The target is a bacterial DUF7662 domain-containing protein.

Target sequence: MAKYAPLHEHLKSQIKVEIVMDFGEIEKIIGSKLPPSARKYSAWWAKGEAGQHVQKRAWLDAGYIVENFDIIRQRVTFQRRRS

Starting antibody Fv, with heavy (HC) and light (LC) chains each numbered sequentially: VH: QVQLQQSDAELVKPGASVKISCKASGYTSTKVYYHWAKQKPEQGLEWIGYIYLEDGETKYNEKFKGKATLTADKSSSTAYMQLNSLTSEDSAVYFCKRNVLFHWGQGTTLTVSS VL: DIQMTQSPASLSVSVGETVTITCRASENIDGPLAWYQQKQGKSPQLLVYAADDLLDGVPSRFSGSGSGTQYSLKINSLQSEDFGSYYCQHGINQLLTFGGGTRLEIK

Backbone model:
């Protein structure tokens, strides 16, 4: 998880229930580009089969899920897991 | 926490129009989709369309084009749905929904009666 | 457009039974699939997201599963508070599609 550890730390420091981030903001935080599949497929952000998407630990372990993937606007919305 | 408050129930005559509101509280973000859905008594949910608050972009289920018009007021975080040329088939509970998963309004009951 | 076919449309069961509700997509889906519970006169409430992730606070007797075109919600050891309607939802590019619903009645 080293690549996405800075995203985890960023989200863990947040107190907001809902956090909207552009893919560019995420890339600045992690210090590298997101893979093409992150920009194309909601499944990259969604939980797939157990253990297949290691990047998901960055937000799940910080207490967030991806609630919205916006391919057109190149944004994701992180929502606190408790409602 | 985010809460969505919809306008009160409406009783209207056939041929009229109504405008239902959905106001969000607890947030100021404009980077949000508001969806609308229709539910007739003891029936399923039908997606009507969305509006993106930031830029006003809309998309409609083909079934509801011409029936529904979606607008929003960015400064008050309020989405609106206008329903035109009402008939008894439009009698339903209408829900707004913020983004994809969590937040639903309480529903607005529309009754179209002669 | 993706069609979601949900079955059964209604089901009468006793407390303590296990039920399974299914949704079939008209094509292979690869994105968030959610399950909602709706009590009469209330808004839908999220139970499961991403096909198999249970929302915090939802009883562990609920579980979601599936991939591709076939998805299921299972309720083990049904309780009286579980009656109501259940819906699956798929959304891609903000085009939401709901299953037709399942009305679960307690015998």
């Amino acid at each position: 998880m080293a690549k996405y550890a800075p995203l985890h730390e960023h989200l863990k420091s947040q107190i907001k229930v809902e956090i909207v981030m552009d893919f560019g903001e995420i890339e600045k935080i992690i210090g590298s580009k997101l893979p093409p599949s992150a920009r194309k497929y909601s499944a990259w952000w969604a939980k797939g089969e157990a253990g297949q998407h290691v990047q998901k630990r960055a937000w799940l372990d910080a207490g967030y899920i991806v609630e919205n993937f916006d391919i057109i606007r190149q944004r994701v919305t992180f929502q606190r897991r408790r409602s | 926490q985010v809460q969505l408050q919809q306008s009160d129930a409406e009783l209207v005559k056939p041929g009229a129009s109504v405008k239902i509101s959905c106001k969000a509280s607890g947030y100021t973000s404009t980077k949000v989709y508001y969806h609308w859905a229709k539910q007739k008594p003891e029936q399923g949910l039908e997606w009507i369309g969305y509006i993106y608050l930031e830029d006003g972009e809309t998309k409609y289920n083909e079934k509801f084009k011409g029936k529904a018009t979606l607008t929003a007021d960015k400064s008050s975080s309020t989405a609106y749905m206008q329903l035109n040329s009402l008939t008894s088939e439009d009698s339903a509970v209408y829900f707004c929904k913020r983004n994809v998963l969590f937040h639903w309004g309480q529903g607005t009951t529309l009754t179209v009666s002669s | 457009d993706i069609q979601m076919t949900q079955s059964p449309a209604s089901l009468s069961v006793s407390v303590g039974e296990t039920v399974t509700i299914t949704c079939r997509a008209s094509e292979n889906i690869d994105g968030p699939l959610a399950w909602y519970q709706q009590k009469q006169g209330k808004s839908p409430q999220l139970l499961v997201y991403a096909a198999d992730d249970l929302l915090d606070g939802v009883p562990s007797r609920f579980s979601g599963s599936g991939s591709g075109t076939q998805y299921s919600l299972k309720i083990n050891s049904l309780q009286s508070e579980d009656f109501g309607s259940y819906y699956c939802q798929h959304g891609i590019n903000q085009l939401l599609t709901f299953g037709g619903g399942t009305r679960l009645e307690i015998k």

All structures here are computed, and every effect on binding is a prediction drawn from them, not a measurement.

Round 1. In our computational screen, HC V100N is predicted to strengthen binding over the starting design. HC Val100, in CDR-H3, hydrogen bonds to target Glu67 through its backbone, whereas the asparagine bonds to target Asn68. HC Asn99 also settles against target Glu67, and LC Gln94 gains a hydrogen bond to the backbone of target Phe69. An amide probably suits this polar stretch of strand better than valine's hydrocarbon side chain. This design becomes the reference, the best so far, on which the next mutation is made.

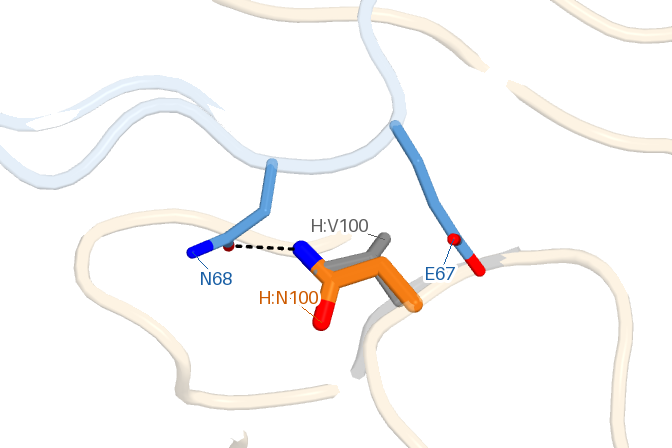
HC V100N, with the old side chain in gray, the new one in orange, and target Glu67 and Asn68 in blue. In every panel, a dashed line is a polar contact in that particular model; only those that persist from model to model count as bonds in the text.

Round 2. Predicted affinity for the target after HC V32I is reduced. HC Val32 in CDR-H1 has no consistent contact with the target, and isoleucine only grazes target Glu18. Hydrogen bonds to target Glu67 are reshuffled: HC Asn99 and the HC Asn100 backbone gain them, while the HC Phe102 backbone loses its own. The extra bulk may nudge the neighboring loop, though the contacts give no clear cause. The reference keeps valine.

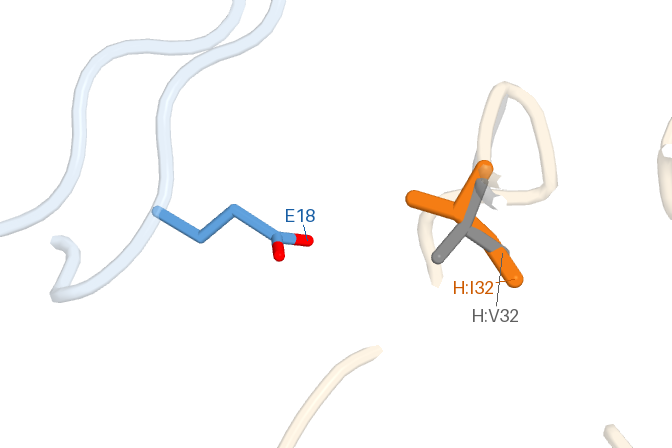
HC V32I, shown with target Glu18.

Round 3. Basically, LC Y49M pushes predicted binding downward. LC Tyr49 is a framework residue resting on target Ile65. Methionine rests there too, and LC Asp53 even gains a salt bridge to target Arg81, so the contacts alone do not explain the drop. A rigid, flat ring may cover the isoleucine better than a flexible chain does. Tyrosine stays.

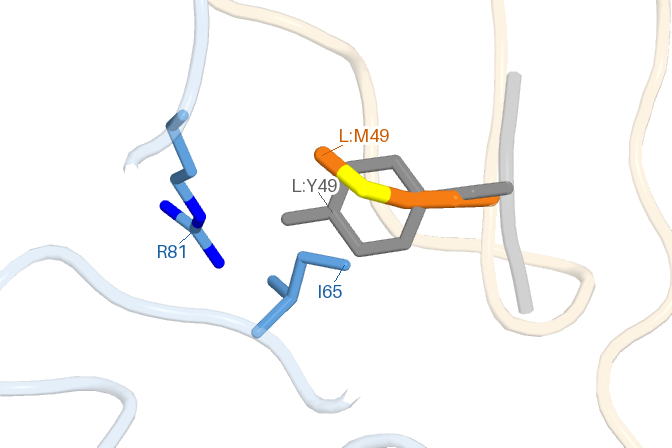
LC Y49M, shown with target Ile65 and Arg81.

Round 4. Our screen predicts that HC D55Y weakens binding greatly. HC Asp55 in CDR-H2 forms a salt bridge with Arg73, on a target loop. Tyrosine lies against that arginine but cannot balance its charge. The hydrogen bond from HC Tyr33 to target Arg73 and the salt bridge from HC Glu54 to target Arg75 also disappear, and new CDR-H3 contacts with target Glu67 and Asn68 do not compensate. A bulky neutral ring seems to unsettle the surrounding polar network. The mutation is dropped.

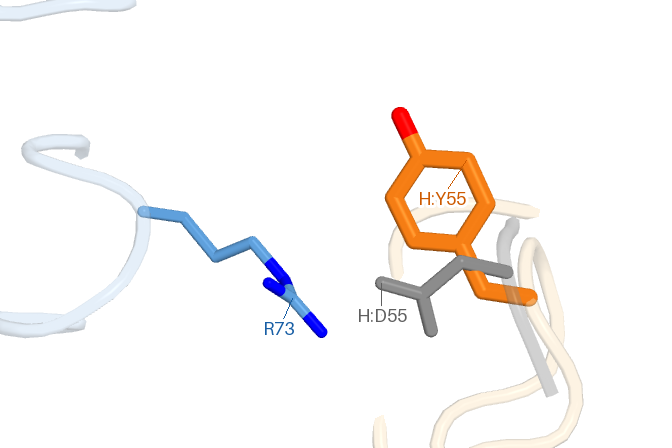
HC D55Y alongside target Arg73.

Round 5. After HC R98Y, modeled affinity for the target is lower. HC Arg98 in CDR-H3 makes a salt bridge with target Glu18. Tyrosine still reaches the glutamate, packing against it and donating a hydrogen bond, and the HC Asn100 backbone picks up a bond to target Glu67. The likely cost is the positive charge, which a neutral hydroxyl cannot replace. The reference retains arginine.

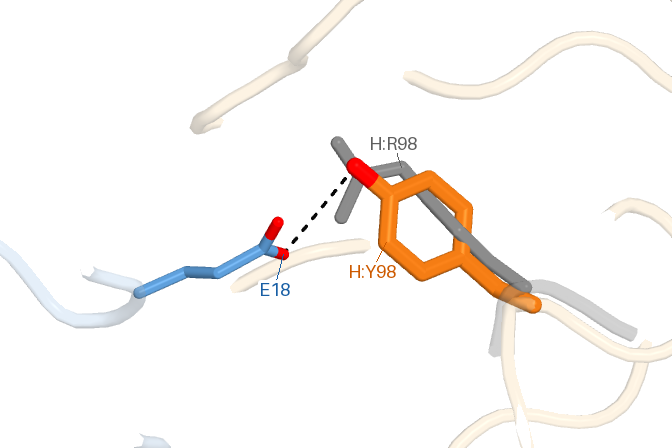
HC R98Y alongside target Glu18.

Round 6. In short, HC D55Q moves computed binding downward. Glutamine is polar but uncharged, and the salt bridge to target Arg73 dwindles to a glancing contact. HC Glu54 again loses its bridge to target Arg75, and HC Asn99 comes away from target Glu67. Both replacements of HC Asp55 point to a need for negative charge, with tyrosine's bulk perhaps explaining its larger penalty. Aspartate stays.

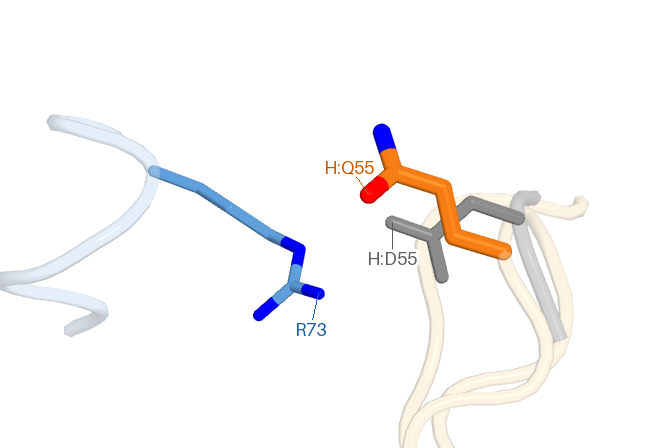
Close-up of HC D55Q and target Arg73.

Round 7. In the screen, HC L101N is predicted to weaken binding severely. HC Leu101 in CDR-H3 lies against target Glu67 and hydrogen bonds to it through the backbone. With asparagine, the antibody cannot be placed reliably on the target, so there are no new contacts to interpret. Leucine's nonpolar bulk may be what seats the loop for that backbone bond. The reference is unchanged.

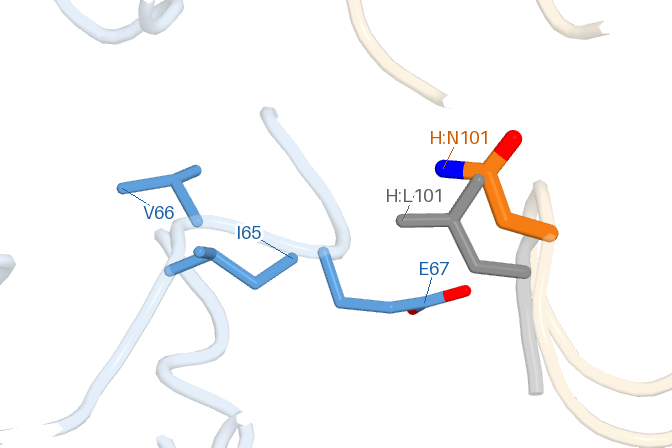
HC L101N, shown with target Ile65, Val66 and Glu67.

Round 8. Expected affinity after HC Y52F is sharply reduced. HC Tyr52 in CDR-H2 leans on target Arg73 and hydrogen bonds to target Arg75. Phenylalanine, lacking the hydroxyl, simply packs against target Arg75, and the antibody shifts on the target. HC Lys31 leaves that arginine, and HC Tyr33 no longer rests on target Asp70. The hydroxyl appears to hold the ring in a position that suits its neighbors. Tyrosine is kept.

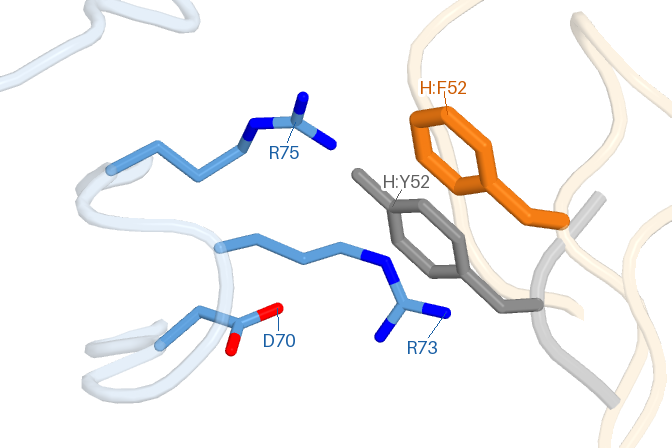
HC Y52F, shown with target Asp70, Arg73 and Arg75.

Round 9. Basically, HC Y33E pushes predicted binding far downward. In the reference, HC Tyr33 of CDR-H1 covers target Asn68 and Asp70 and hydrogen bonds to target Asp70 and Arg73. Glutamate forms a salt bridge with that arginine but brings a negative charge close to the aspartate. The HC Glu54 and HC Asp55 salt bridges are lost, as is the HC Phe102 backbone bond to target Glu67. Repulsion, along with competition for an arginine that already has acidic partners, probably outweighs the new pairing. The mutation is discarded.

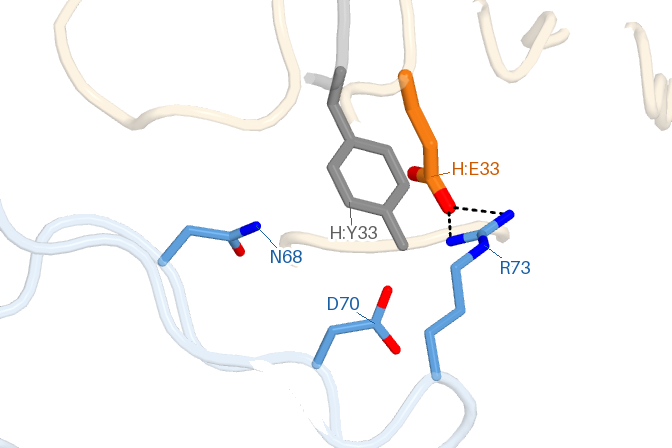
HC Y33E, shown with target Asn68, Asp70 and Arg73.

Round 10. Our computational screen predicts much weaker binding for HC Y52K. The mutation removes the ring and hydroxyl that meet target Arg73 and Arg75, and no trustworthy arrangement of the complex emerges. Contacts therefore cannot explain the result, but a lysine between these arginines would plausibly be repelled. The reference stands.

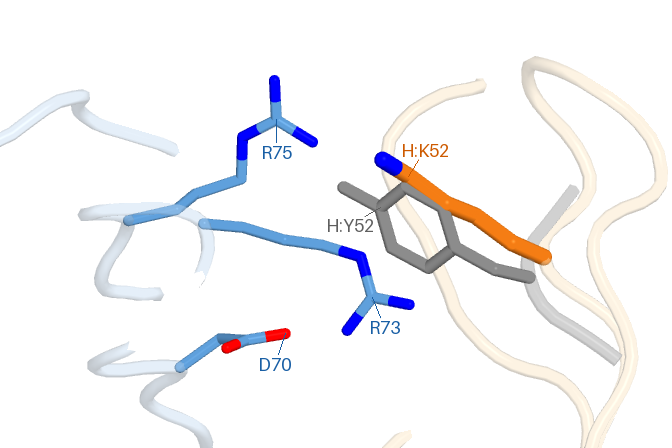
Close-up of HC Y52K with target Asp70, Arg73 and Arg75.

Round 11. Predicted affinity for the target after LC G31N is about the same. LC Gly31 in CDR-L1 just brushes target Ser42, and asparagine makes a similarly faint contact with target Ala46 in the same helical region. Neither engages the surface enough to suggest an advantage, and the mutation is not carried forward.

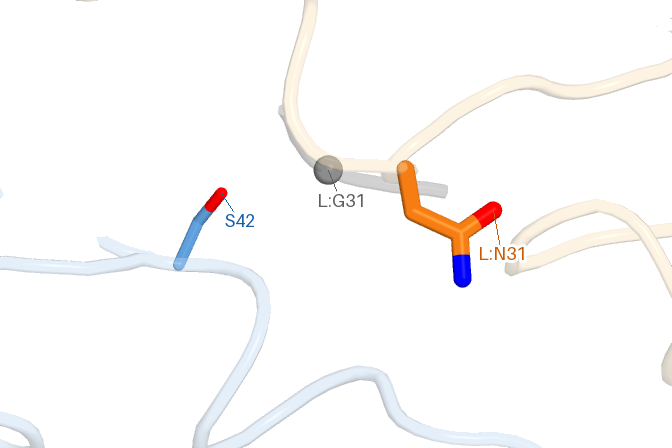
LC G31N alongside target Ser42.

Round 12. Put simply, HC Y33T sends modeled binding downward. The short threonine only skims target Asn68, giving up tyrosine's packing and its hydrogen bonds to target Asp70 and Arg73. A new salt bridge between LC Asp30 and target Lys47 does not make up the difference. The position seems to need tyrosine's reach, and threonine may cost less than glutamate because it adds no repelling charge. HC Tyr33 remains.

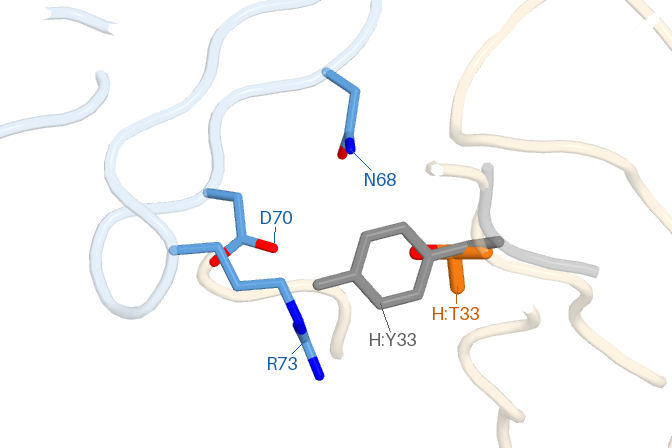
Close-up of HC Y33T with target Asn68, Asp70 and Arg73.

Round 13. In our screen, LC D56E is predicted to leave binding essentially unchanged. In the reference, LC Asp56 of CDR-L2 sits against target Arg82. The longer glutamate keeps that contact and adds a salt bridge to the same residue. An ion pair so near the target's C-terminus may be too mobile or exposed to add much. The reference keeps aspartate.

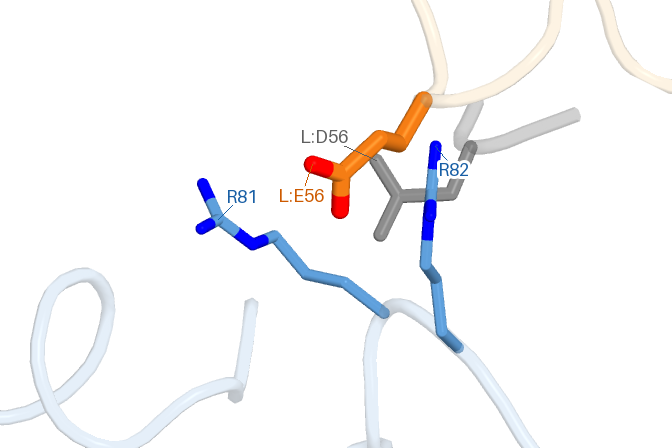
LC D56E, shown with target Arg81 and Arg82.

Round 14. Computed affinity after HC Y52G is reduced. Glycine gives up tyrosine's contacts with target Arg73 and Arg75 and makes no lasting ones of its own. HC Tyr33 loses its packing against target Asp70 and LC Gln94 its bond to the target Phe69 backbone, while HC Asn100 gains packing and hydrogen bonds at target Glu67. The penalty is smaller than with phenylalanine or lysine, so a gap may be easier to accommodate than an unanchored ring or a positive charge. Tyrosine stays.

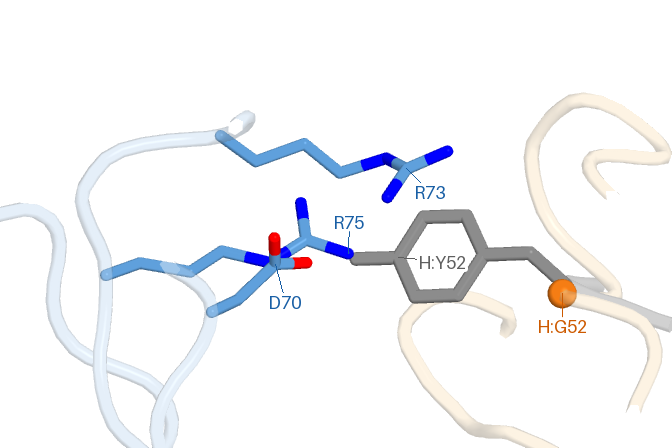
HC Y52G alongside target Asp70, Arg73 and Arg75.

Round 15. Basically, HC K31I pushes expected binding downward. HC Lys31 in CDR-H1 lies across target Val20 and Arg75, despite sharing the arginine's charge. Isoleucine preserves the packing and removes the like-charge pairing, yet HC Glu54 loses its salt bridge to target Arg75. The lysine may help orient that glutamate, making it more useful than its charge alone suggests. The reference retains it.

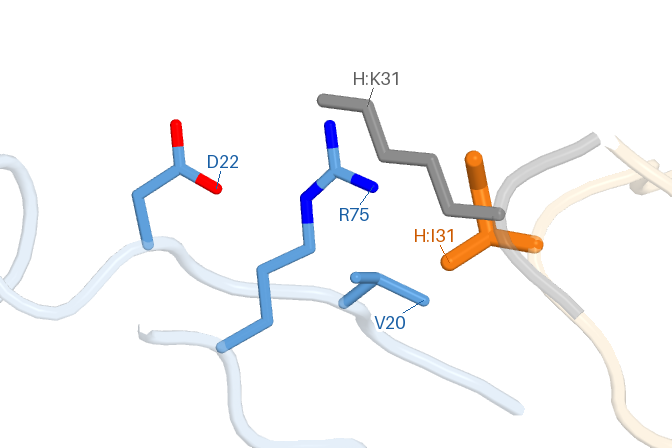
HC K31I, shown with target Val20, Asp22 and Arg75.

Round 16. In our computational screen, LC P32I is predicted to strengthen binding. LC Pro32 in CDR-L1 has no stable contact with the target, whereas isoleucine nestles against the helical target residues Ser42 and Ala43. The LC Ala50 backbone gains a hydrogen bond to target Lys47, although LC Gln94 loses its bond to target Asn68. The branched nonpolar side chain probably fills unused space beside the helix, and removing proline may also let the loop adjust. This design becomes the reference.

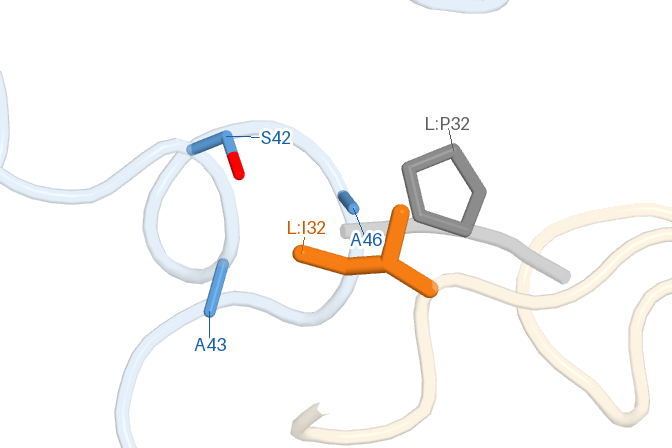
LC P32I, shown with target Ser42, Ala43 and Ala46.

The best design overall carries HC V100N/LC P32I. It is predicted to bind far better than the starting antibody, and its interface is modeled with confidence.

Final sequence: VH: QVQLQQSDAELVKPGASVKISCKASGYTSTKVYYHWAKQKPEQGLEWIGYIYLEDGETKYNEKFKGKATLTADKSSSTAYMQLNSLTSEDSAVYFCKRNNLFHWGQGTTLTVSS VL: DIQMTQSPASLSVSVGETVTITCRASENIDGILAWYQQKQGKSPQLLVYAADDLLDGVPSRFSGSGSGTQYSLKINSLQSEDFGSYYCQHGINQLLTFGGGTRLEIK

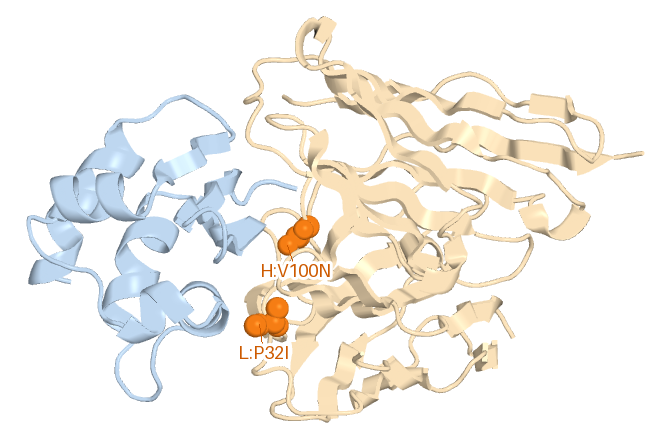
The whole final complex, with the target in pale blue, the binder in pale orange, and the side chains changed by HC V100N/LC P32I as orange spheres.

The predictions favor a binder that surrounds target Asp70, Arg73 and Arg75 with well-placed tyrosines and acids. HC Tyr33 and HC Tyr52 each combine ring packing with hydrogen bonding, and each outperforms every replacement tried. HC Asp55 supplies a negative charge for target Arg73. HC Glu54 and HC Glu57 also form salt bridges in this patch, though neither is tested by mutation. Nearby, lysine is preferred to isoleucine at HC position 31.

Along the target strand from Ile65 to Phe69, the models favor an amide at HC position 100 to meet target Asn68, leucine at HC position 101 against target Glu67, and tyrosine at LC position 49 over target Ile65, where HC Phe102 also packs. HC Arg98 provides the positive partner for target Glu18. At the helix bearing target Ser42 and Ala43, the preference is for nonpolar packing from isoleucine at LC position 32.

The predictions argue against neutralizing HC Asp55 or HC Arg98, removing the hydroxyl or ring of HC Tyr52, shortening HC Tyr33, and enlarging HC Val32. They strongly disfavor an acid at HC position 33, lysine at HC position 52 and asparagine at HC position 101. Faint contacts and an extra salt bridge near the target's tail offer little predicted gain, and a new contact appears most useful when it leaves the network around target Arg73 and Arg75 intact.